The target was 1-deoxy-D-xylulose-5-phosphate synthase from Eubacteriales, or possibly one domain of it.

Target sequence: MRQGSDVAVFTCGLMVSECLEAAKLLESDGIHASIINVHTIKPIDAQCVTKYAKQCGAVVTVEEHSVIGGLGDAVADVLMGKVSCKFQKLGVNDQFGQSGKAEDVLREYGLTADQIAANIKAAL

Starting binder sequence: SAYVIKIKDEDSLIAVLAEFLREFKDSDGNAEYFIVRAYRLIRRFLPGKDDESIKEIIDKVYERVQ

This is the structural model for those sequences.
Amino acid sequence: MRQGSDVAVFTCGLMVSECLEAAKLLESDGIHASIINVHTIKPIDAQCVTKYAKQCGAVVTVEEHSVIGGLGDAVADVLMGKVSCKFQKLGVNDQFGQSGKAEDVLREYGLTADQIAANIKAAL
Amino acid sequence: SAYVIKIKDEDSLIAVLAEFLREFKDSDGNAEYFIVRAYRLIRRFLPGKDDESIKEIIDKVYERVQ
Repeated sequence: MRQGSDVAVFTCGLMVSECLEAAKLLESDGIHASIINVHTIKPIDAQCVTKYAKQCGAVVTVEEHSVIGGLGDAVADVLMGKVSCKFQKLGVNDQFGQSGKAEDVLREYGLTADQIAANIKAAL
Repeated sequence: SAYVIKIKDEDSLIAVLAEFLREFKDSDGNAEYFIVRAYRLIRRFLPGKDDESIKEIIDKVYERVQ
């Protein structure tokens, strides 16, 4: 059960590092998160998405760019009507400016490692 | 393609960080941002490393990308 665990977290780009930290934090709570690095969103690896969604029963996507038309939508398209699982997208809303320190911006959108861990824990 | 990231020792962490660095260079990313993130990950996954050891690990990451 350690691998293919309580939640599959699909992420890409710079958010991979935050998600790895979040996974480490979740271990303290006895929650095992598989962090899946997605290199290609178009086309997304549908077999990988389906496999881990079924194994874990819960899917979270994390992206630092707009959630519209991004990683979360691509994952949702694979799963909709095909896999029954919990699903949550975490990402940045296009409505907000991107000024300020990177950590402060991530915190505003709920994307720091501790915030990601808390959101995953709440979704389980 | 997509794959599960596994970190179980210093060598696997260096490999993961090298992949991040390659992606940063391809996107003309901010080197200071990479270094700050690398420091945080190394401290989290390799507790007990002092600052000099962490800097050496980051140097190894840069060497692997070259």

All structures and binding outcomes described here were computed, and none was measured in an assay.

The first design made the swap F45Y in the binder's second helix, where Phe45 had rested against target Leu20 and Lys24. Carrying F45Y, the binder was predicted to bind better than the starting sequence. Tyr45 kept both contacts and added a hydrogen bond to the backbone of target Leu20, a likely source of the gain, although binder Leu41 lost touch with target Ser17. This design became the parent sequence.

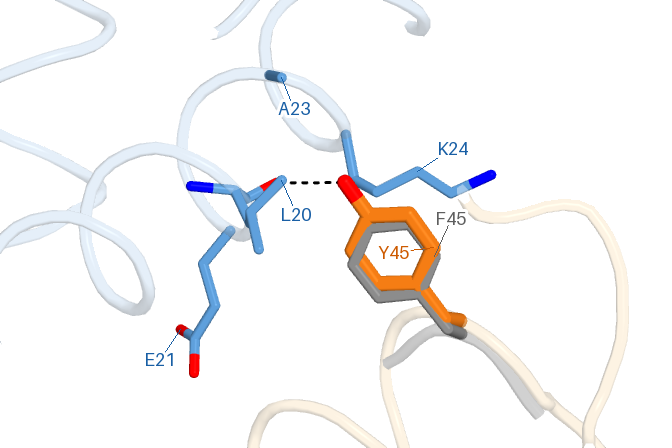
F45Y beside target Leu20, Glu21, Ala23 and Lys24, with the old side chain gray, the new one orange and target residues blue. In every panel, a dashed line is a polar contact in that particular model; some don't hold up in repeat predictions, and the text doesn't count them.

Next came I5M/E19V/Y33N/L41F. Binder Ile5 had touched target Leu20 and Asn37 and shared a backbone hydrogen bond with Ile35. Binder Leu41 also met target Leu20, Tyr33 reached target Leu14 and Ala102, and Glu19 had no steady partner. After these swaps, the binder showed a large predicted loss in affinity relative to the parent sequence. It could not be placed reliably on the target. Reshaping two side chains around target Leu20 may have spoiled the fit.

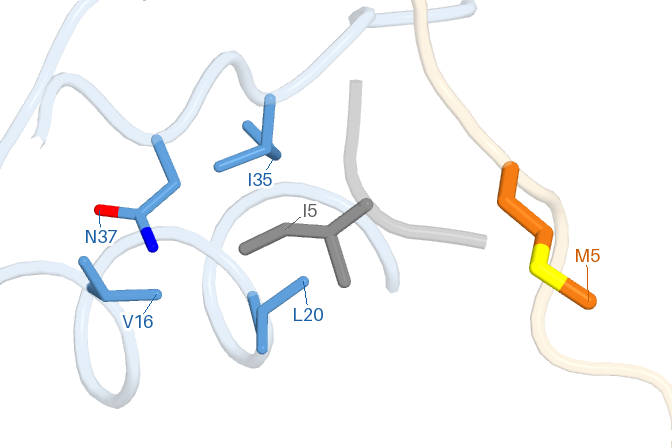
I5M, overlaid on the parent's pose, near target Val16, Leu20, Ile35 and Asn37.

In F20Y/A31D/R37K/E52G, binder Phe20 had covered target Val16, Ser17 and Leu20, while Arg37 had hydrogen-bonded to target Ser17 and formed a salt bridge with Glu18. Binder Ala31 and Glu52 had no regular contacts. For this binder, the swaps were predicted to help binding. Tyr20 lay against target Leu14 and Ser17, hydrogen-bonding to Ser17 and the Leu14 backbone, and Lys37 bridged to target Glu18 and Glu21. Asp31 and Gly52 stayed off the interface. The added polar pairing plausibly helped, though no swap was isolated, and all four entered the parent sequence.

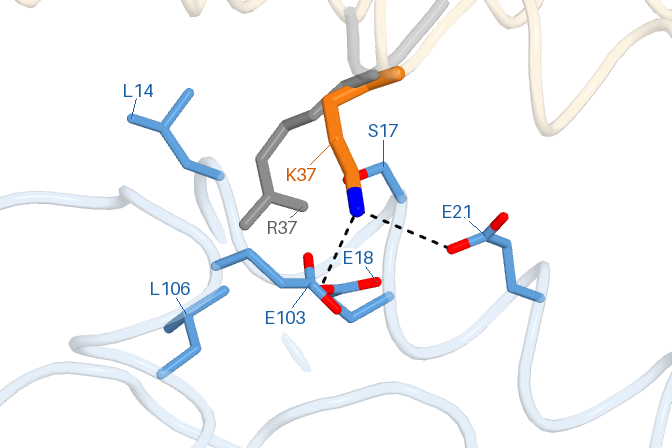
R37K among target Leu14, Ser17, Glu18, Glu21, Glu103 and Leu106.

A2V/V4I/E23Q changed binder Ala2, which sat against target Val38 and Cys48, Val4, which met target Tyr52, and Glu23, which met target Gly13. The binder bearing these swaps was predicted to engage the target less tightly than the parent sequence did. Val2 additionally reached target Asp45 and Tyr52, Ile4 kept Tyr52, and Gln23 only grazed target Gly13 and Leu14. Branching at position 2 may have crowded the binder's strand, or the looser contact at position 23 may have mattered.

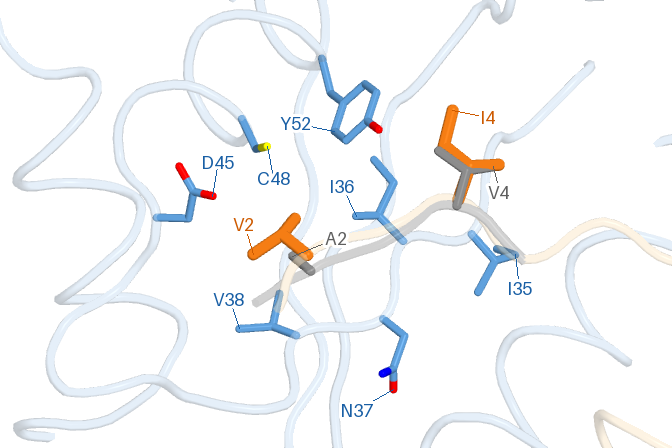
A2V and V4I with target Ile35, Ile36, Asn37, Val38, Asp45, Cys48 and Tyr52.

The following design was Y3E/F24V/G29L. Binder Tyr3 had touched target Asn37 and His39, hydrogen-bonding to Asn37 through both backbone and side chain. Binder Phe24 had met target Leu14, and Gly29 had no steady contact. Predicted binding strength for this variant was higher than for the parent sequence. Glu3 kept the backbone bond and hydrogen-bonded to target His39, while Val24 and Leu29 both contacted target Leu14. Binder Lys37 gained a salt bridge to target Glu103, and Tyr20 lost its bond to target Ser17. A polar partner for His39 and more nonpolar cover for Leu14 could each have contributed. The three swaps were carried forward.

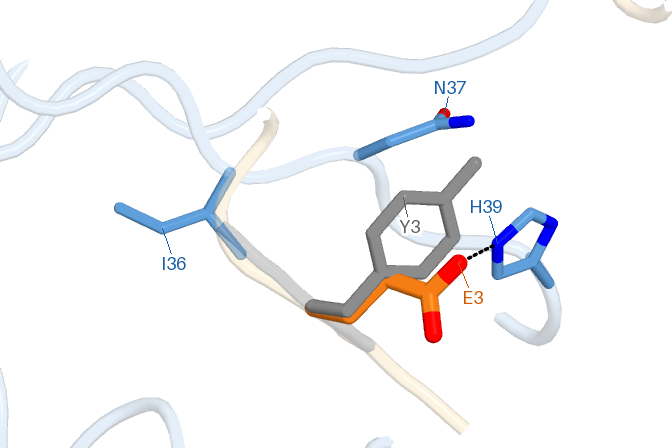
Y3E alongside target Ile36, Asn37 and His39.

E3F/K6D/V16P/L41Q replaced binder Glu3, the partner of target Asn37 and His39, and Leu41, which lay across target Ser17, Leu20 and Glu21. Binder Val16 had brushed target Leu20, and Lys6 had no lasting contact. The variant gave a large loss in predicted affinity against the parent sequence. No dependable binding mode emerged. Proline lacks the backbone NH that a helix needs and may have distorted the first helix, while glutamine put a polar group where leucine had been.

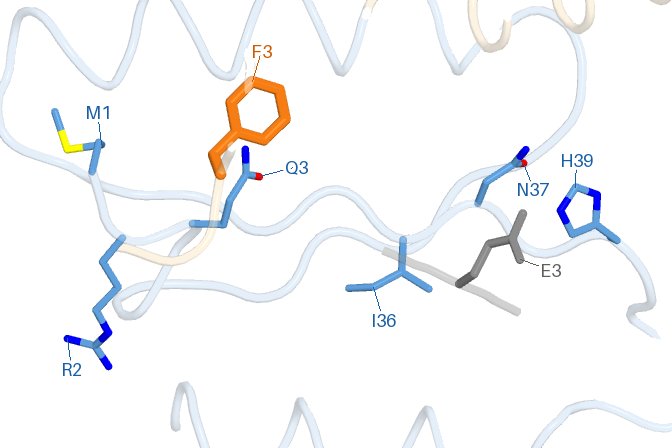
E3F, overlaid on the parent's pose, near target Met1, Arg2, Gln3, Ile36, Asn37 and His39.

In I5F/K6Q/K37L/L41H, binder Ile5 and Leu41 had both contacted target Leu20, Lys37 had paired with target Glu18 and Glu103, and Lys6 had been free of the target. Carrying these swaps, the binder was predicted to bind far worse than the parent sequence. Its position on the target was uncertain. Leucine cannot form salt bridges, and two rings may have fitted poorly around target Leu20, but these effects could not be separated.

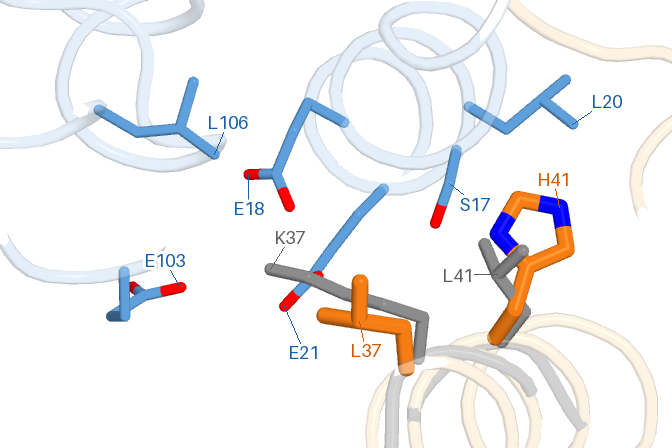
K37L and L41H, overlaid on the parent's pose, near target Ser17, Glu18, Leu20, Glu21, Glu103 and Leu106.

A2L/E3F/I5M altered the binder's N-terminal stretch, where Ala2 met target Val38 and Cys48, Glu3 bonded to target Asn37 and His39, and Ile5 met target Leu20, Ile35 and Asn37. After these swaps, predicted affinity fell far below that of the parent sequence. Leu2 additionally reached target Phe10, Ile36 and Asp45, Phe3 lost target His39, and Met5 kept its partners. The backbone bonds survived, which suggested a problem of side-chain fit. As with Val2, wider contact at position 2 came with a poorer prediction.

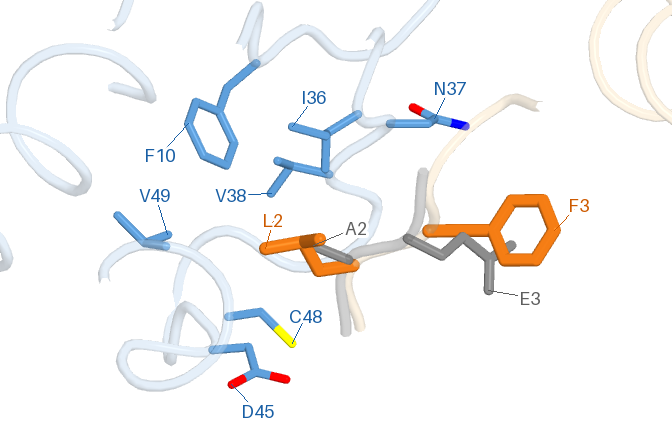
A2L and E3F with target Phe10, Ile36, Asn37, Val38, Asp45, Cys48 and Val49.

S1G/E19D/K37R/R44L came next. Binder Ser1, through its backbone, and Glu19 had hydrogen-bonded to target His39, and Lys37 had bridged to target Glu18 and Glu103. Binder Arg44 had lain along target Glu21, Lys24 and Leu25, forming a salt bridge with Glu21. For this binder, the swaps were predicted to be roughly binding-neutral, and the parent sequence stayed. Gly1 bonded to the backbone of target His39 and Thr40, the shorter Asp19 lost His39, and Leu44 still touched target Glu21 and Lys24. Arg37 preserved both salt bridges, suggesting that either basic residue could serve.

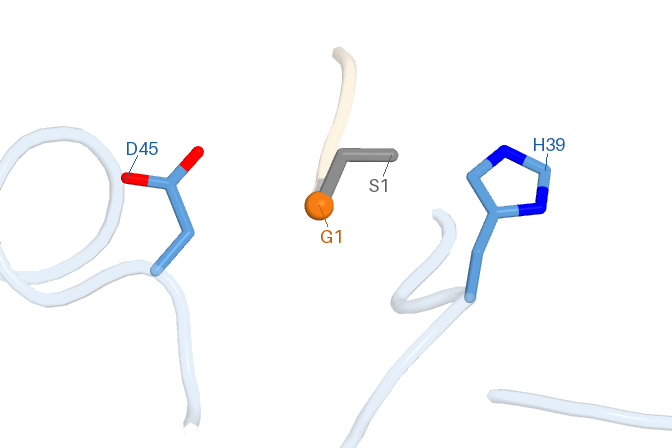
S1G near target His39 and Asp45.

In E23H/L29F/K37E/Y45L, binder Glu23 had touched target Gly13, Leu29 had touched target Leu14, and Lys37 had paired with target Glu18 and Glu103. Binder Tyr45 had met target Lys24 and hydrogen-bonded to the Leu20 backbone. The binder bearing these swaps was predicted to engage the target far less tightly than the parent sequence did. The complex could not be modelled with confidence. Glu37 would probably be repelled by the target glutamates, and Leu45 had no hydroxyl for the backbone bond.

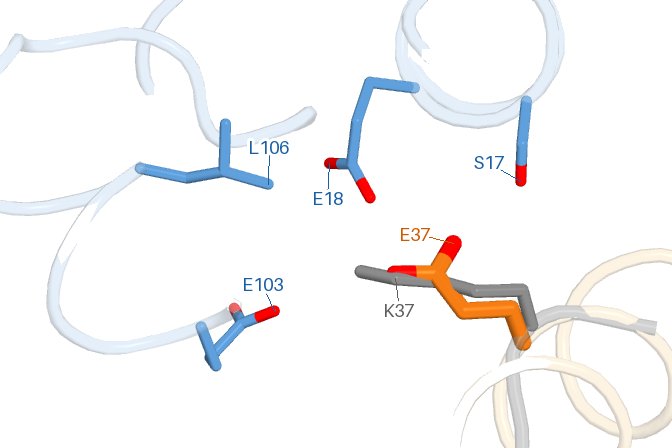
K37E, overlaid on the parent's pose, near target Ser17, Glu18, Glu103 and Leu106.

The single swap L41I changed the binder leucine lying across target Ser17, Leu20 and Glu21. Predicted binding strength for this variant seemed level with the parent sequence, which was retained. Ile41 touched only target Ser17. Elsewhere, binder Tyr20 regained its hydrogen bond to target Ser17, Glu23 reached target Leu14, and Glu3 lost its bond to target His39. A nonpolar residue of the same size was apparently tolerated, perhaps because these changes balanced.

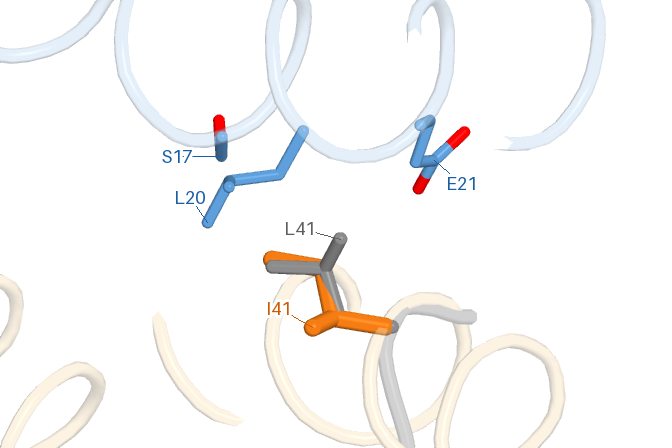
L41I beside target Ser17, Leu20 and Glu21.

S1N/I5Q/I7S/V24F replaced binder Ile5 and Ile7, both in contact with target Leu20, along with Ser1, bonded to the backbone of target His39, and Val24, next to target Leu14. The variant gave a steep drop in predicted affinity from the parent sequence. No convincing pose was found. Phe24 had been accommodated in earlier designs, so the loss of two nonpolar side chains from target Leu20 seemed the likelier cause.

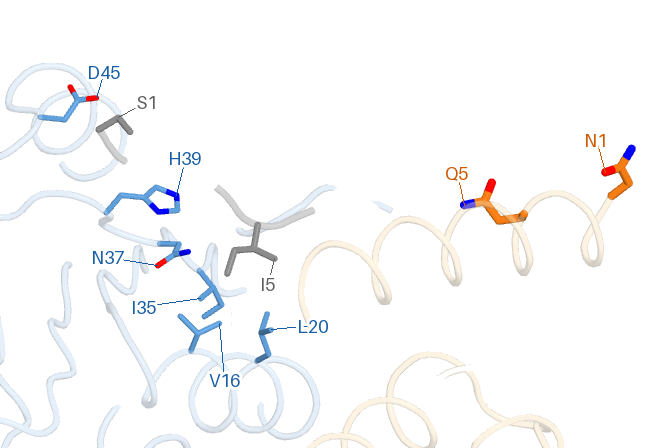
I5Q and S1N, overlaid on the parent's pose, near target Val16, Leu20, Ile35, Asn37, His39 and Asp45.

R44L was then tried alone, replacing the binder arginine that bridged to target Glu21 and lay along Lys24 and Leu25. Carrying R44L, the binder was predicted to bind much like the parent sequence, and the swap was not adopted. Leu44 kept contact with target Glu21 and Lys24, but the salt bridges to Glu21 from binder positions 44 and 40 both disappeared. Those pairings evidently added little, perhaps because water competed for them.

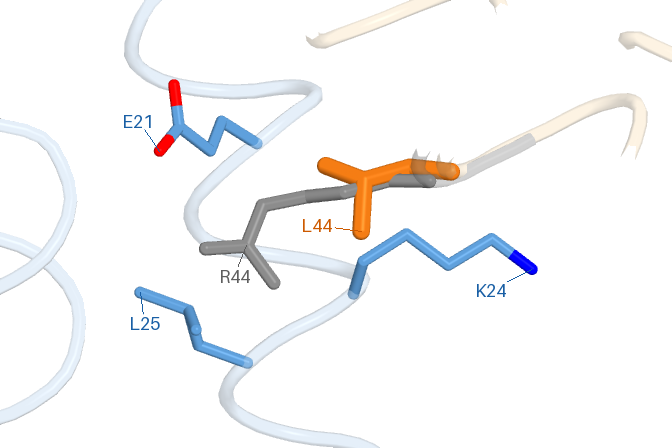
R44L beside target Glu21, Lys24 and Leu25.

In E3Q/V4I/E19D/R44L, binder Glu3 and Glu19 had hydrogen-bonded to target His39, Val4 had met target Tyr52, and Arg44 had paired with target Glu21. After these swaps, the binder showed approximate parity in predicted affinity with the parent sequence, which stayed in place. Gln3 kept only the backbone bond to target Asn37, Asp19 lost contact, Ile4 added target Ile36, and Leu44 behaved as before. The side-chain bonds to target His39 thus appeared dispensable, unless Ile4 compensated for them.

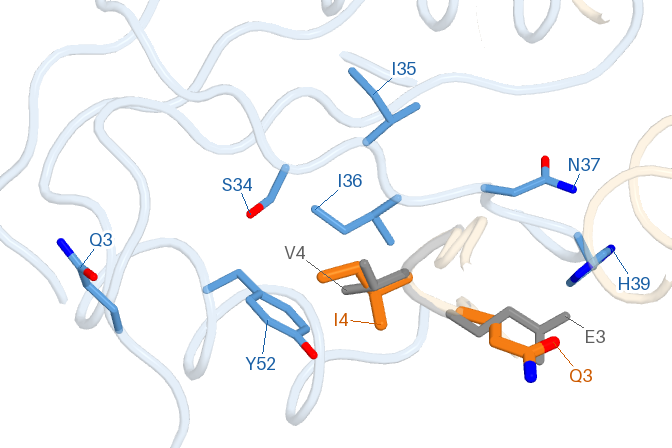
E3Q and V4I with target Gln3, Ser34, Ile35, Ile36, Asn37, His39 and Tyr52.

K37F changed only the binder lysine paired with target Glu18 and Glu103. For this binder, the swap was predicted to hinder binding severely relative to the parent sequence. Phe37 touched just target Ser17 and both salt bridges vanished, while binder Glu23 and Leu41 lost target Gly13 and Ser17, respectively. This acidic patch appeared to need a positive charge, consistent with arginine being tolerated and with the poor predictions for designs containing Leu37 or Glu37.

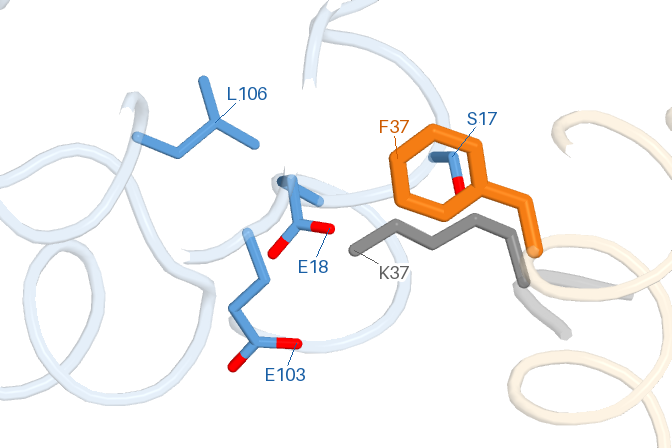
K37F among target Ser17, Glu18, Glu103 and Leu106.

I7V/V16D/S27D/R44V altered binder Ile7, which contacted target Leu20, and Val16 and Ser27, which skimmed target Leu20 and Leu14, respectively. Binder Arg44 had spanned target Glu21, Lys24 and Leu25. The binder bearing these swaps was predicted to engage the target much less tightly than the parent sequence did. Its placement was unreliable. Shortening residue 7 and putting acidic groups near the two target leucines may have weakened the nonpolar contact.

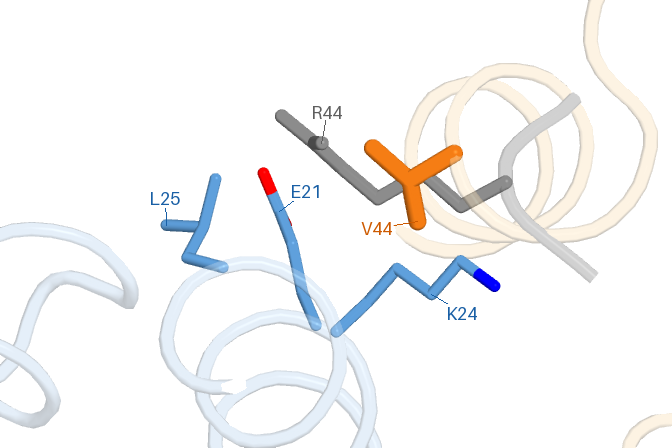
R44V, overlaid on the parent's pose, near target Glu21, Lys24 and Leu25.

In K6R/E19D/L41I/R44L, binder Lys6 had no steady partner, Glu19 had bonded to target His39, Leu41 had covered target Ser17, Leu20 and Glu21, and Arg44 had bridged to Glu21. Predicted binding strength for this variant was about level with the parent sequence, so nothing was carried forward. Arg6 lightly touched target Met1 and Tyr52, and the other replacements shed contacts as before. Binder Tyr20 bonded to target Ser17 and Lys37 gained target Glu21, possibly offsetting those losses.

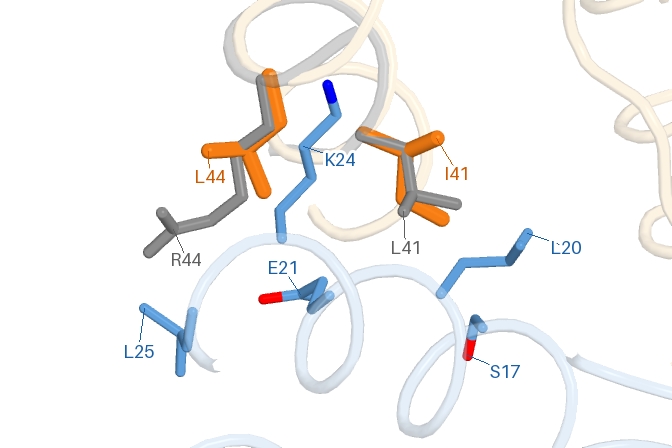
R44L and L41I with target Ser17, Leu20, Glu21, Lys24 and Leu25.

I7V/V24I/S27F/L41Q changed binder Ile7 and Leu41, both against target Leu20, and Val24 and Ser27, which met target Leu14, the latter only lightly. The variant gave a large predicted loss in affinity relative to the parent sequence. Val7 scarcely reached target Leu20, and Gln41 left it to hydrogen-bond with target Ser17 and Glu21. Phe27 met target Leu14, Glu64, His65 and Phe96, while binder Ile24 and Leu29 shifted to target Ala102. Binder Lys37 lost its bridge to target Glu103. The new contacts apparently could not repay the disturbance to existing ones.

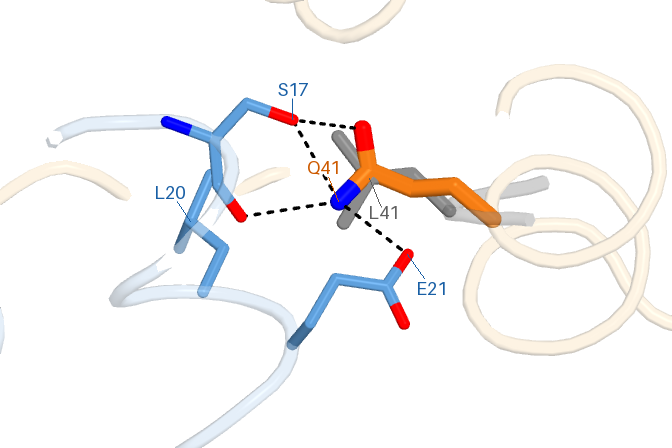
L41Q beside target Ser17, Leu20 and Glu21.

I7K replaced only the binder loop isoleucine that rested against target Leu20. Carrying I7K, the binder was predicted to bind far worse than the parent sequence. No trustworthy complex was obtained. A charged group was probably ill suited to this nonpolar contact, and the poor predictions for designs with Ser7 or Val7 also fitted a need for a sizeable hydrophobic side chain.

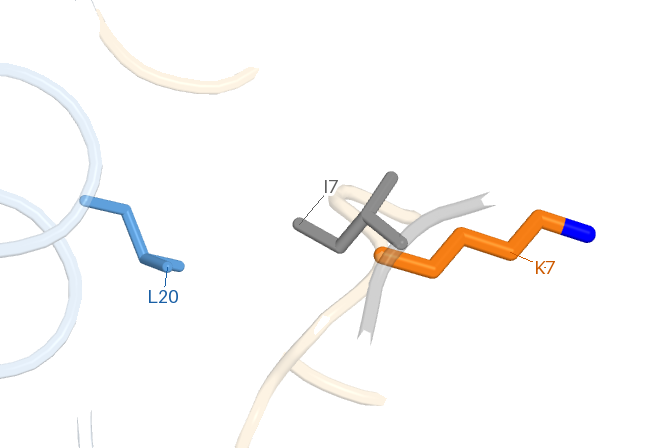
I7K, overlaid on the parent's pose, near target Leu20.

The best design overall was therefore the fifth, which differed from the start by Y3E/F20Y/F24V/G29L/A31D/R37K/F45Y/E52G. It was predicted to bind far better than the starting binder, with a confidently modelled interface.

Final binder sequence: SAEVIKIKDEDSLIAVLAEYLREVKDSDLNDEYFIVKAYRLIRRYLPGKDDGSIKEIIDKVYERVQ

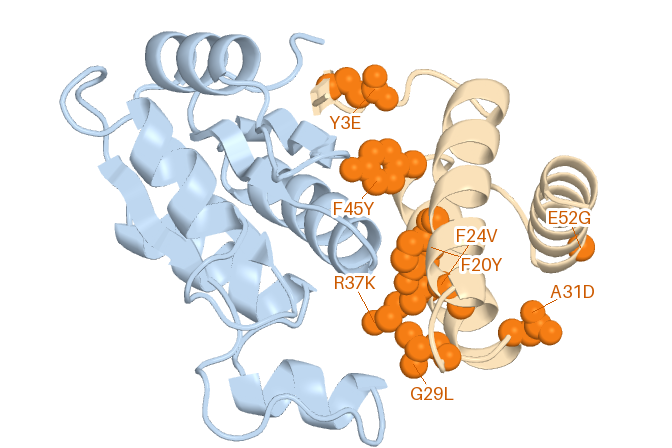
The final complex, with the target pale blue, the binder pale orange and the side chains that differ from the start as orange spheres.

The predictions favored a binder that surrounded target Leu20 with nonpolar side chains and offered a positive charge to target Glu18 and Glu103. Single swaps supported Ile7 and Tyr45 at the first site, the tyrosine adding a hydrogen bond to the target backbone, and a basic residue at binder position 37 for the second. Binder position 41 accepted leucine or isoleucine, and every design that replaced Ile5 fared poorly, though always with other swaps present.

On evidence from combined swaps, the predictions also favored Tyr20, Val24 and Leu29 around target Leu14, and a small Ala2 in the binder strand that bonded to the backbone of target Asn37. Binder position 3 accepted glutamate or glutamine, and positions 19 and 44 tolerated the loss of their polar contacts. The changes to avoid were charged, polar or shorter residues at binder position 7, loss of the positive charge at 37 and, less certainly, extra bulk at 2 or polar and aromatic residues at 5 and 41.